# Mutations in an antibody Fv designed against a bacterial mRNA interferase

The starting design is an antibody Fv that sits across strands and loops of its target, a bacterial mRNA interferase. All structures and binding effects described here are computed, not measured.

Target: MHKEARRGDIWYVDWSPGRGSEQTGLRPAVIIQTDAANCNPRYPNTIVLTISTKGKAVPFHVPVNPSGGNGLQEKSFVKCEQILTISKERLIRRAGCLDDEQMEVVAAAIRRVLET

Starting design: VH: QVQLVQSGAEVKKPGSSVKVSCKASGGSRIHYVFSWVRQAPGQGLEWMGGINLSNGDANYAQKFQGRVTITADESTSTAYMELSSLRSEDTAVYYCARENITEDNIYLDYWGRGTLVTVSS VL: DIQMTQSPSTLSASVGDRVTITCRASEGIRNFLAWYQQKPGKAPKLLIYKTSNLESGVPSRFSGSRSGTEFTLTISSLQPDDFATYYCQQLYGYPLTFGGGTKVEIK

Numbering is sequential along each chain. Heavy E99 forms a salt bridge with target R93, which also lies against heavy I101, heavy I106 and light Y94 and hydrogen-bonds to the light CDR3 backbone. Heavy CDR1 and CDR2 cover the target loop from P66 to Q73, while light CDR1 meets target D14, L26 and I92.

(1) The first candidate combines heavy F34I and heavy N55I. Heavy F34, in CDR1, has no stable target contact, and heavy N55, in CDR2, only grazes target R94. The predicted consequence for complex formation is a gain, and this candidate becomes the working design. Heavy I55 rests against target G69 and G96, while heavy I34 still makes no lasting contact. Heavy H31 adds packing with target Q73, and light R30 loses a hydrogen bond to target S16. Glycines leave backbone exposed for a nonpolar side chain to cover, which may explain the gain, although neither mutation is tested alone.

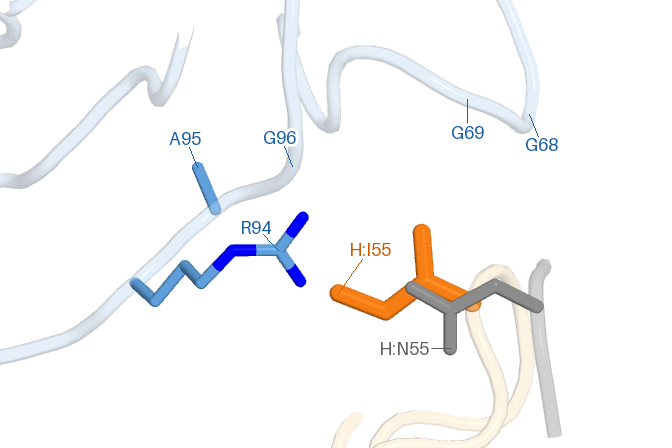
Heavy N55I, with the old side chain in gray and the new in orange, is shown with target G69, R94 and G96 in blue. Each close-up shows one of several predicted models, with close polar atoms joined by dashes; the description keeps to bonds found in a majority of the models.

(2) Heavy R29F, light F32I and light Y94D come next. Heavy R29 lies against target Q73, light F32 against target D14, L26 and I92, and light Y94 both contacts and hydrogen-bonds to target R93. Relative to the working design, the mutations make a far poorer predicted binder. No reliable pose emerges, so the cause is uncertain, but removing two aromatic rings plausibly costs packing surface.

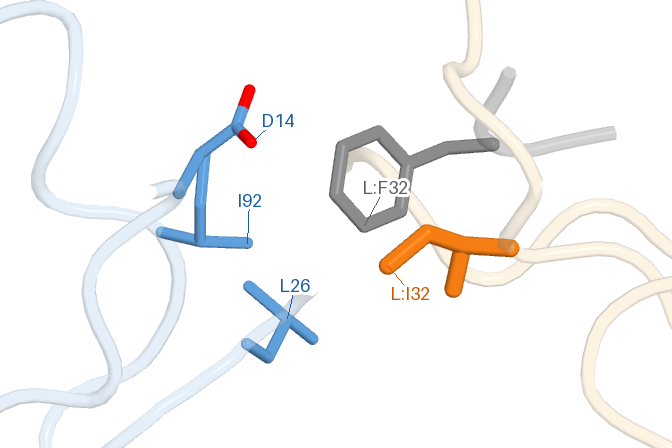
Light F32I is shown with target D14, L26 and I92.

(3) This candidate pairs heavy I30Y with light L96Y. Heavy I30 touches target P66 and hydrogen-bonds through its backbone to target Q73; light L96, in CDR3, brushes target R93. The variant is expected to bind much worse and cannot be placed with confidence. Both side chains grow, so crowding is possible, but neither can be singled out.

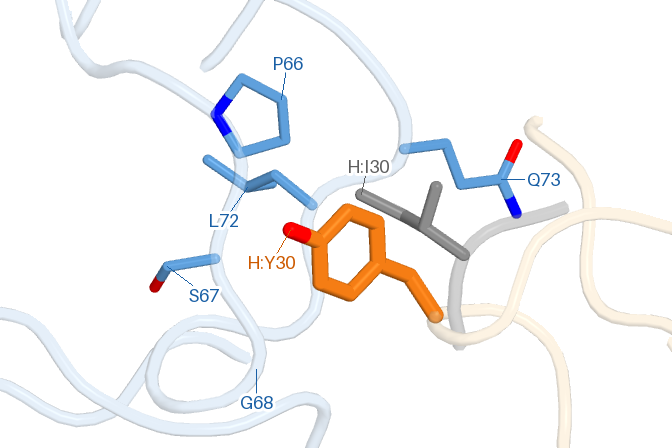
Heavy I30Y is shown with target P66, S67, G68 and Q73.

(4) Light R30Y and light Y92R replace, respectively, a salt bridge partner of target D14 and a residue that lies on target I92 and bonds through its backbone to target R93. With both present, the modelled hold on the target loosens. Light Y30 hydrogen-bonds to target E89. Light R92 bonds to the backbone of that glutamate and stays on target I92, but loses the bond to target R93. The new hydrogen bonds probably fail to repay that loss and the missing charge pair.

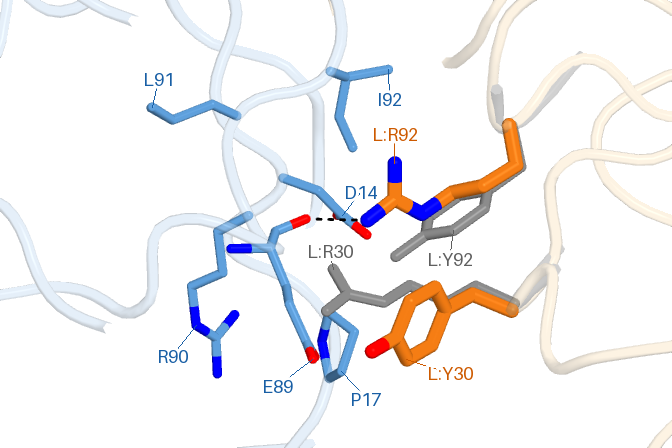
Light R30Y and Y92R are shown with target D14, E89, R90 and I92.

(5) Light L91W and light Y94V alter two CDR3 residues that hydrogen-bond to target R93, the former through its backbone. The computed effect on complex formation is a large loss, with no dependable pose. Valine lacks tyrosine's ring and hydroxyl, and a bulky tryptophan could displace the backbone, so either might disturb the site around the arginine.

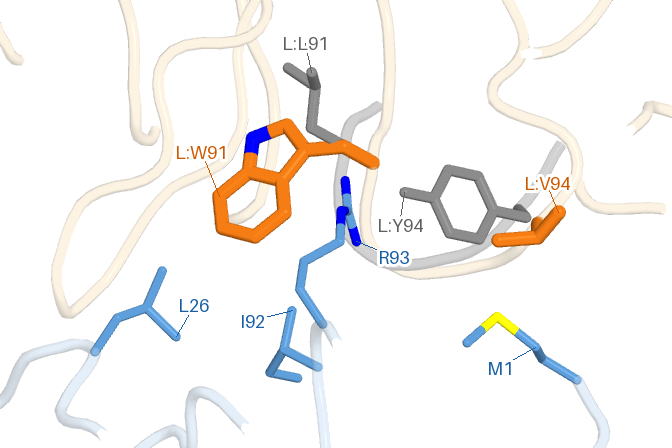
Light L91W and Y94V, overlaid on the working design's pose, are shown with target L26, I92 and R93.

(6) Heavy T102S accompanies light L91Y. Heavy T102, in CDR3, has only marginal contact with target L26, and light L91 offers its backbone to target R93. Compared with the working design, this is predicted to be a much weaker binder, and its placement is unresolved. A second aromatic substitution at light 91 suggests limited room there, though each comes with another mutation.

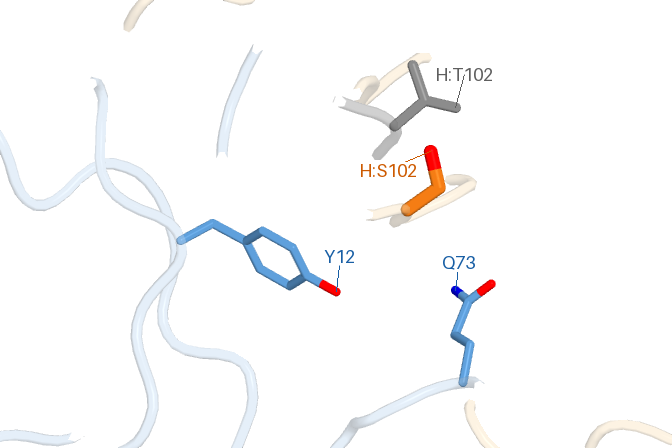
Heavy T102S is shown with target Y12 and Q73.

(7) Light Y92R and light G93R put adjacent arginines in CDR3. Light Y92 engages target I92 and R93, while light G93 scarcely reaches target R93. The variant is expected to bind about equally well and is not carried forward. Both new arginines form salt bridges with target E89, and light R92 preserves the tyrosine's packing and backbone bond. The cost of desolvating and ordering flexible charged groups may offset the added attraction.

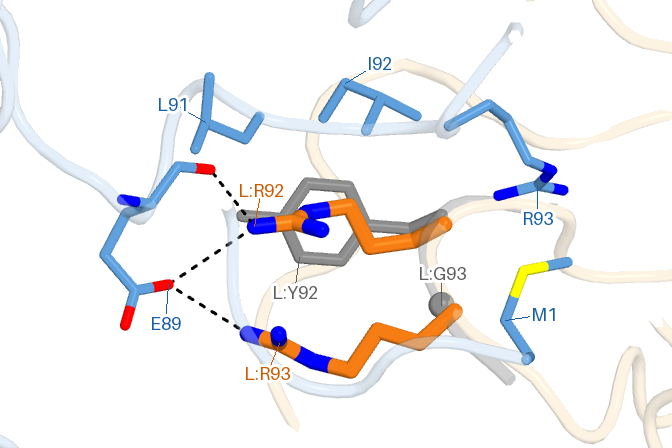
Light Y92R and G93R are shown with target E89, I92 and R93.

(8) This candidate carries heavy H31Y, the reversion heavy I55N, and light R30L. Heavy H31 bonds to the backbone of target S67 and L72 and contacts target G71 and Q73; heavy I55 covers target G69 and G96; light R30 pairs with target D14. With these mutations, the predicted grip loosens greatly, and the pose shifts. Heavy Y31 and N55 still engage the target loop, but light L30 lies on target G25, without the salt bridge. Heavy I101 leaves target R93, and heavy E103 and I106 lose contacts with target L26. These losses likely outweigh new hydrogen bonds to target T53 and D14.

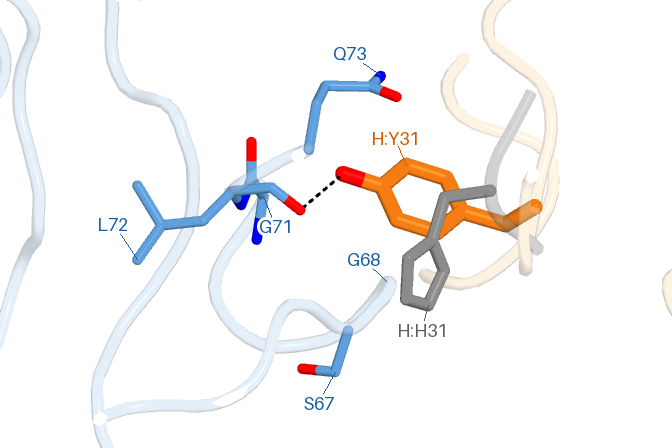
Heavy H31Y is shown with target S67, G71, L72 and Q73, with the working design overlaid on the candidate's pose.

(9) Heavy H31Y is now joined by heavy I101W and light G93V. Heavy H31 holds the target loop, heavy I101 sits against target Y12 and R93, and light G93 skirts target R93. The predicted result for complex formation is a severe loss. No trustworthy pose is available to explain it, although tryptophan may be too large for the space isoleucine fills.

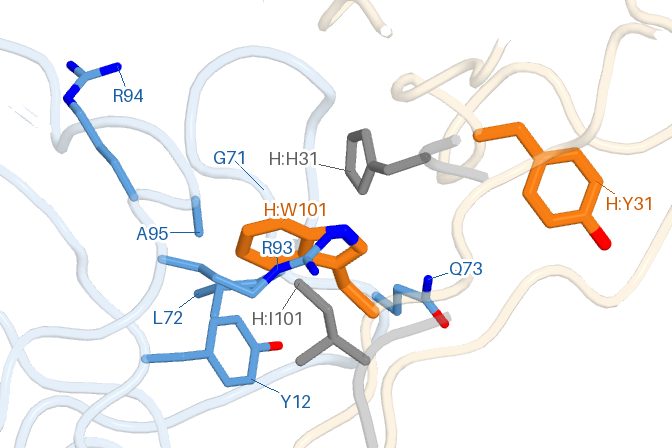
Heavy H31Y and I101W are shown with target Y12, G71, Q73 and R93.

(10) Heavy H31T, T102F and I106Y change the same histidine and two CDR3 residues. Heavy T102 grazes target L26, and heavy I106 rests on target L26 and R93. Against the working design, they yield a far poorer computed binder with no well-defined pose. Two added rings might overfill the region near target L26, and threonine may not reach the histidine's partners.

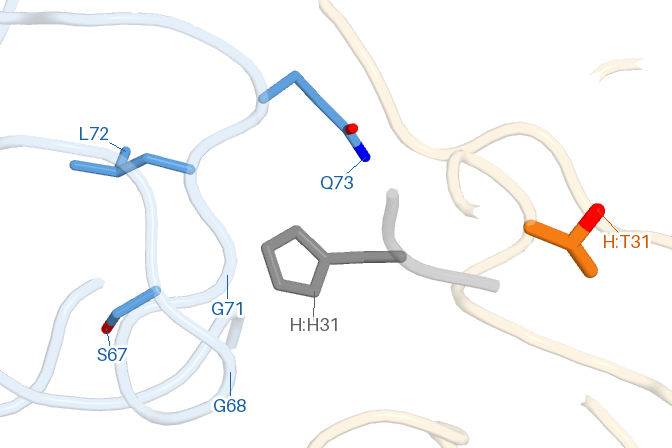
Heavy H31T, overlaid on the working design's pose, is shown with target S67, G71, L72 and Q73.

(11) Heavy R29K and heavy T102R replace an arginine lying on target Q73 and the threonine beside target L26. The variant is predicted to bind worse. Heavy K29 has no persistent contact, and heavy R102 takes over target Q73 with packing and a hydrogen bond. Heavy E103 loses its salt bridge to target R27 and its backbone bond to target L26, which heavy D104 now engages. Reaching the glutamine may pull CDR3 into a less favorable arrangement.

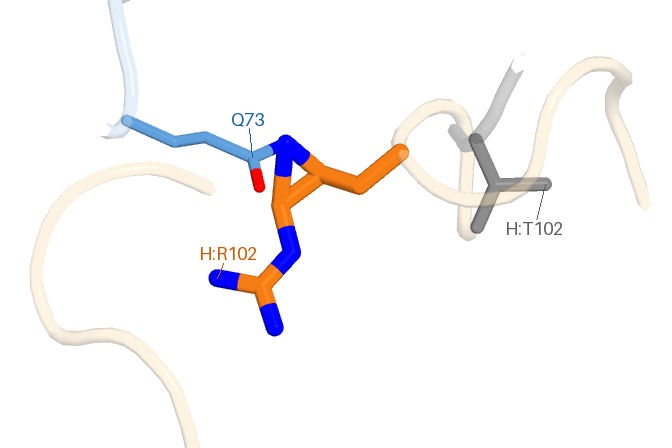
Heavy T102R is shown with target Q73.

(12) Heavy H31Y is paired with light Y92R, changing the histidine bonded to target S67 and L72 and the tyrosine on target I92. With both in place, the modelled hold stays about the same, and the working design is retained. Heavy Y31 only brushes target Y12, R93 and R94, and heavy R29 leaves target Q73. Light R92 keeps the tyrosine's contacts and adds a bond to the target E89 backbone, while heavy I30 gains target G71. These additions may compensate, and the histidine's hydrogen bonds appear dispensable.

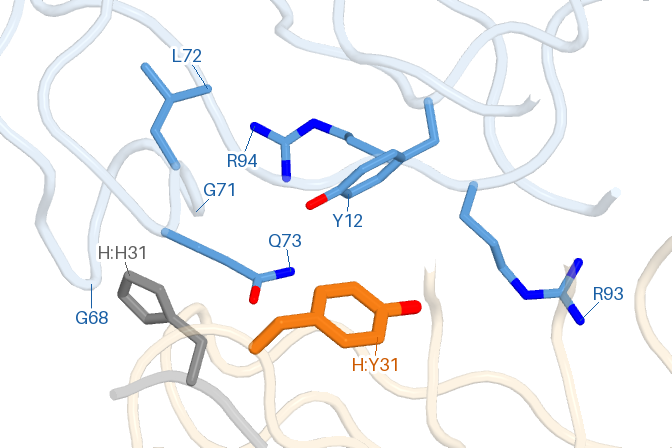
Heavy H31Y is shown with target Y12, G71, R93 and R94.

(13) Heavy D57Y and light Y92K replace the CDR2 aspartate paired with target R94 and the tyrosine engaging target I92 and R93. The computed consequence for complex formation is a large loss, and the binding geometry is undetermined. Removing the charge opposite target R94 is a plausible cause, but the lysine may contribute.

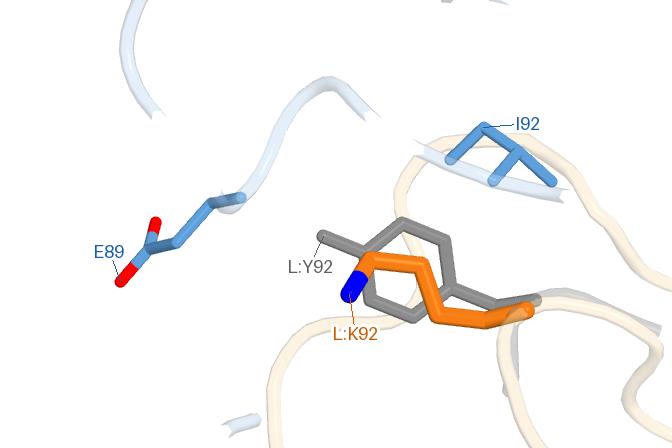
Light Y92K is shown with target E89 and I92.

(14) Heavy S54L and heavy D57Q both fall in CDR2, where the serine sits against target G68 and the aspartate pairs with target R94. Relative to the working design, they make a weaker predicted binder. Heavy L54 merely skims target G68 and G71, as heavy Q57 does target R94, and heavy H31 and I55 lose packing. Neutral glutamine cannot keep the salt bridge, and leucine may hold the target loop farther away.

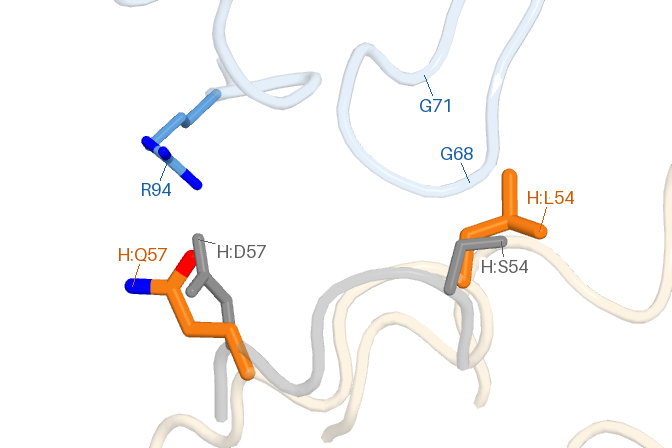
Heavy S54L and D57Q are shown with target G68, G71 and R94.

(15) This candidate combines heavy I30Y, heavy H31N and light G93R. Heavy I30 meets target P66 and Q73, heavy H31 bonds to target S67 and L72, and light G93 grazes target R93. The variant is expected to bind better and becomes the working design. Heavy Y30 spreads across target P66, S67, G68 and G71, keeping its backbone bond to target Q73. Heavy N31 lies on target G71 and A95, and light R93 bonds to the target E89 backbone. Heavy D57 adds a salt bridge to target K3 and heavy I55 meets target R94, though light F32 leaves target D14 and I92. A flat ring plausibly suits this glycine-rich loop, but no mutation is isolated. The loss in candidate 3 may therefore reflect light L96Y or the tyrosine's different neighbors.

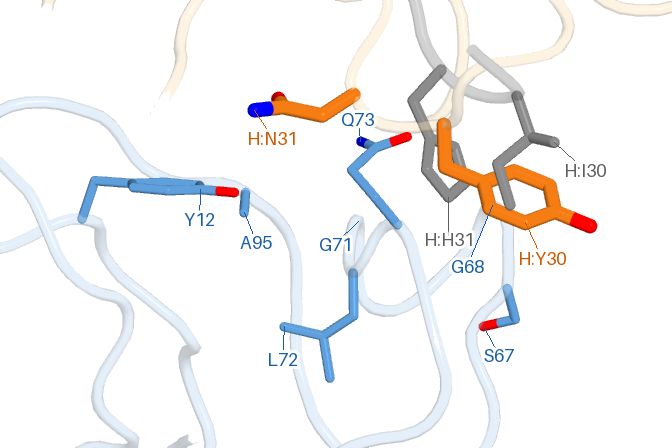
Heavy I30Y and H31N are shown with target S67, G68, G71, Q73 and A95.

(16) Heavy E103P comes with light N53S and light Y94D. Heavy E103 pairs with target R27, light N53 in CDR2 has no stable contact, and light Y94 holds target R93. With these mutations, the predicted hold weakens sharply, leaving no credible pose. Proline removes a charge and constrains the backbone, and, as in candidate 2, aspartate may be a poor substitute for the ring beside target R93.

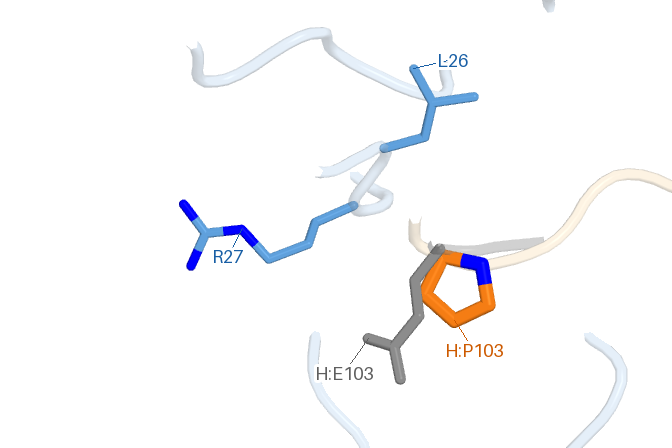
Heavy E103P is shown with target L26 and R27.

The best design overall is candidate 15, carrying heavy I30Y, H31N, F34I and N55I and light G93R. Its interface is modelled with confidence, and it is predicted to bind far better than the starting design.

Final design: VH: QVQLVQSGAEVKKPGSSVKVSCKASGGSRYNYVISWVRQAPGQGLEWMGGINLSIGDANYAQKFQGRVTITADESTSTAYMELSSLRSEDTAVYYCARENITEDNIYLDYWGRGTLVTVSS VL: DIQMTQSPSTLSASVGDRVTITCRASEGIRNFLAWYQQKPGKAPKLLIYKTSNLESGVPSRFSGSRSGTEFTLTISSLQPDDFATYYCQQLYRYPLTFGGGTKVEIK

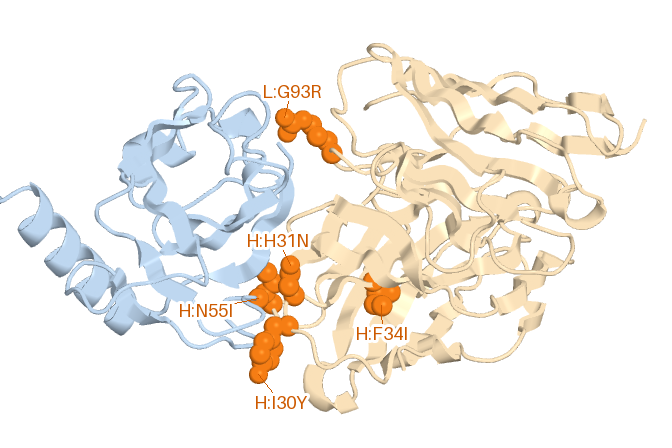
The final complex is shown with the target in pale blue, the binder in pale orange and side chains that differ from the start as orange spheres.

Because mutations always come in groups, preferences at single positions remain inferences. The predictions favor surrounding target R93 with an acid at heavy 99 (never varied), isoleucines at heavy 101 and 106, tyrosine at light 94 and the backbone of light 91 and 92. Around this center, they favor charge pairs: heavy D57 with target R94 and K3, heavy E103 with target R27, and light R30 with target D14. Along the target's glycine-rich loop and neighboring strand, the favored combination is tyrosine at heavy 30, asparagine at heavy 31, a small residue at heavy 54 and a nonpolar one at heavy 55. Arginine is accommodated at light 93, although extra salt bridges to target E89 bring no evident benefit. The predictions argue against aromatic residues at light 91 or heavy 101, 102 and 106, against removing the rings of light F32 and Y94, and against breaking the charge pairs.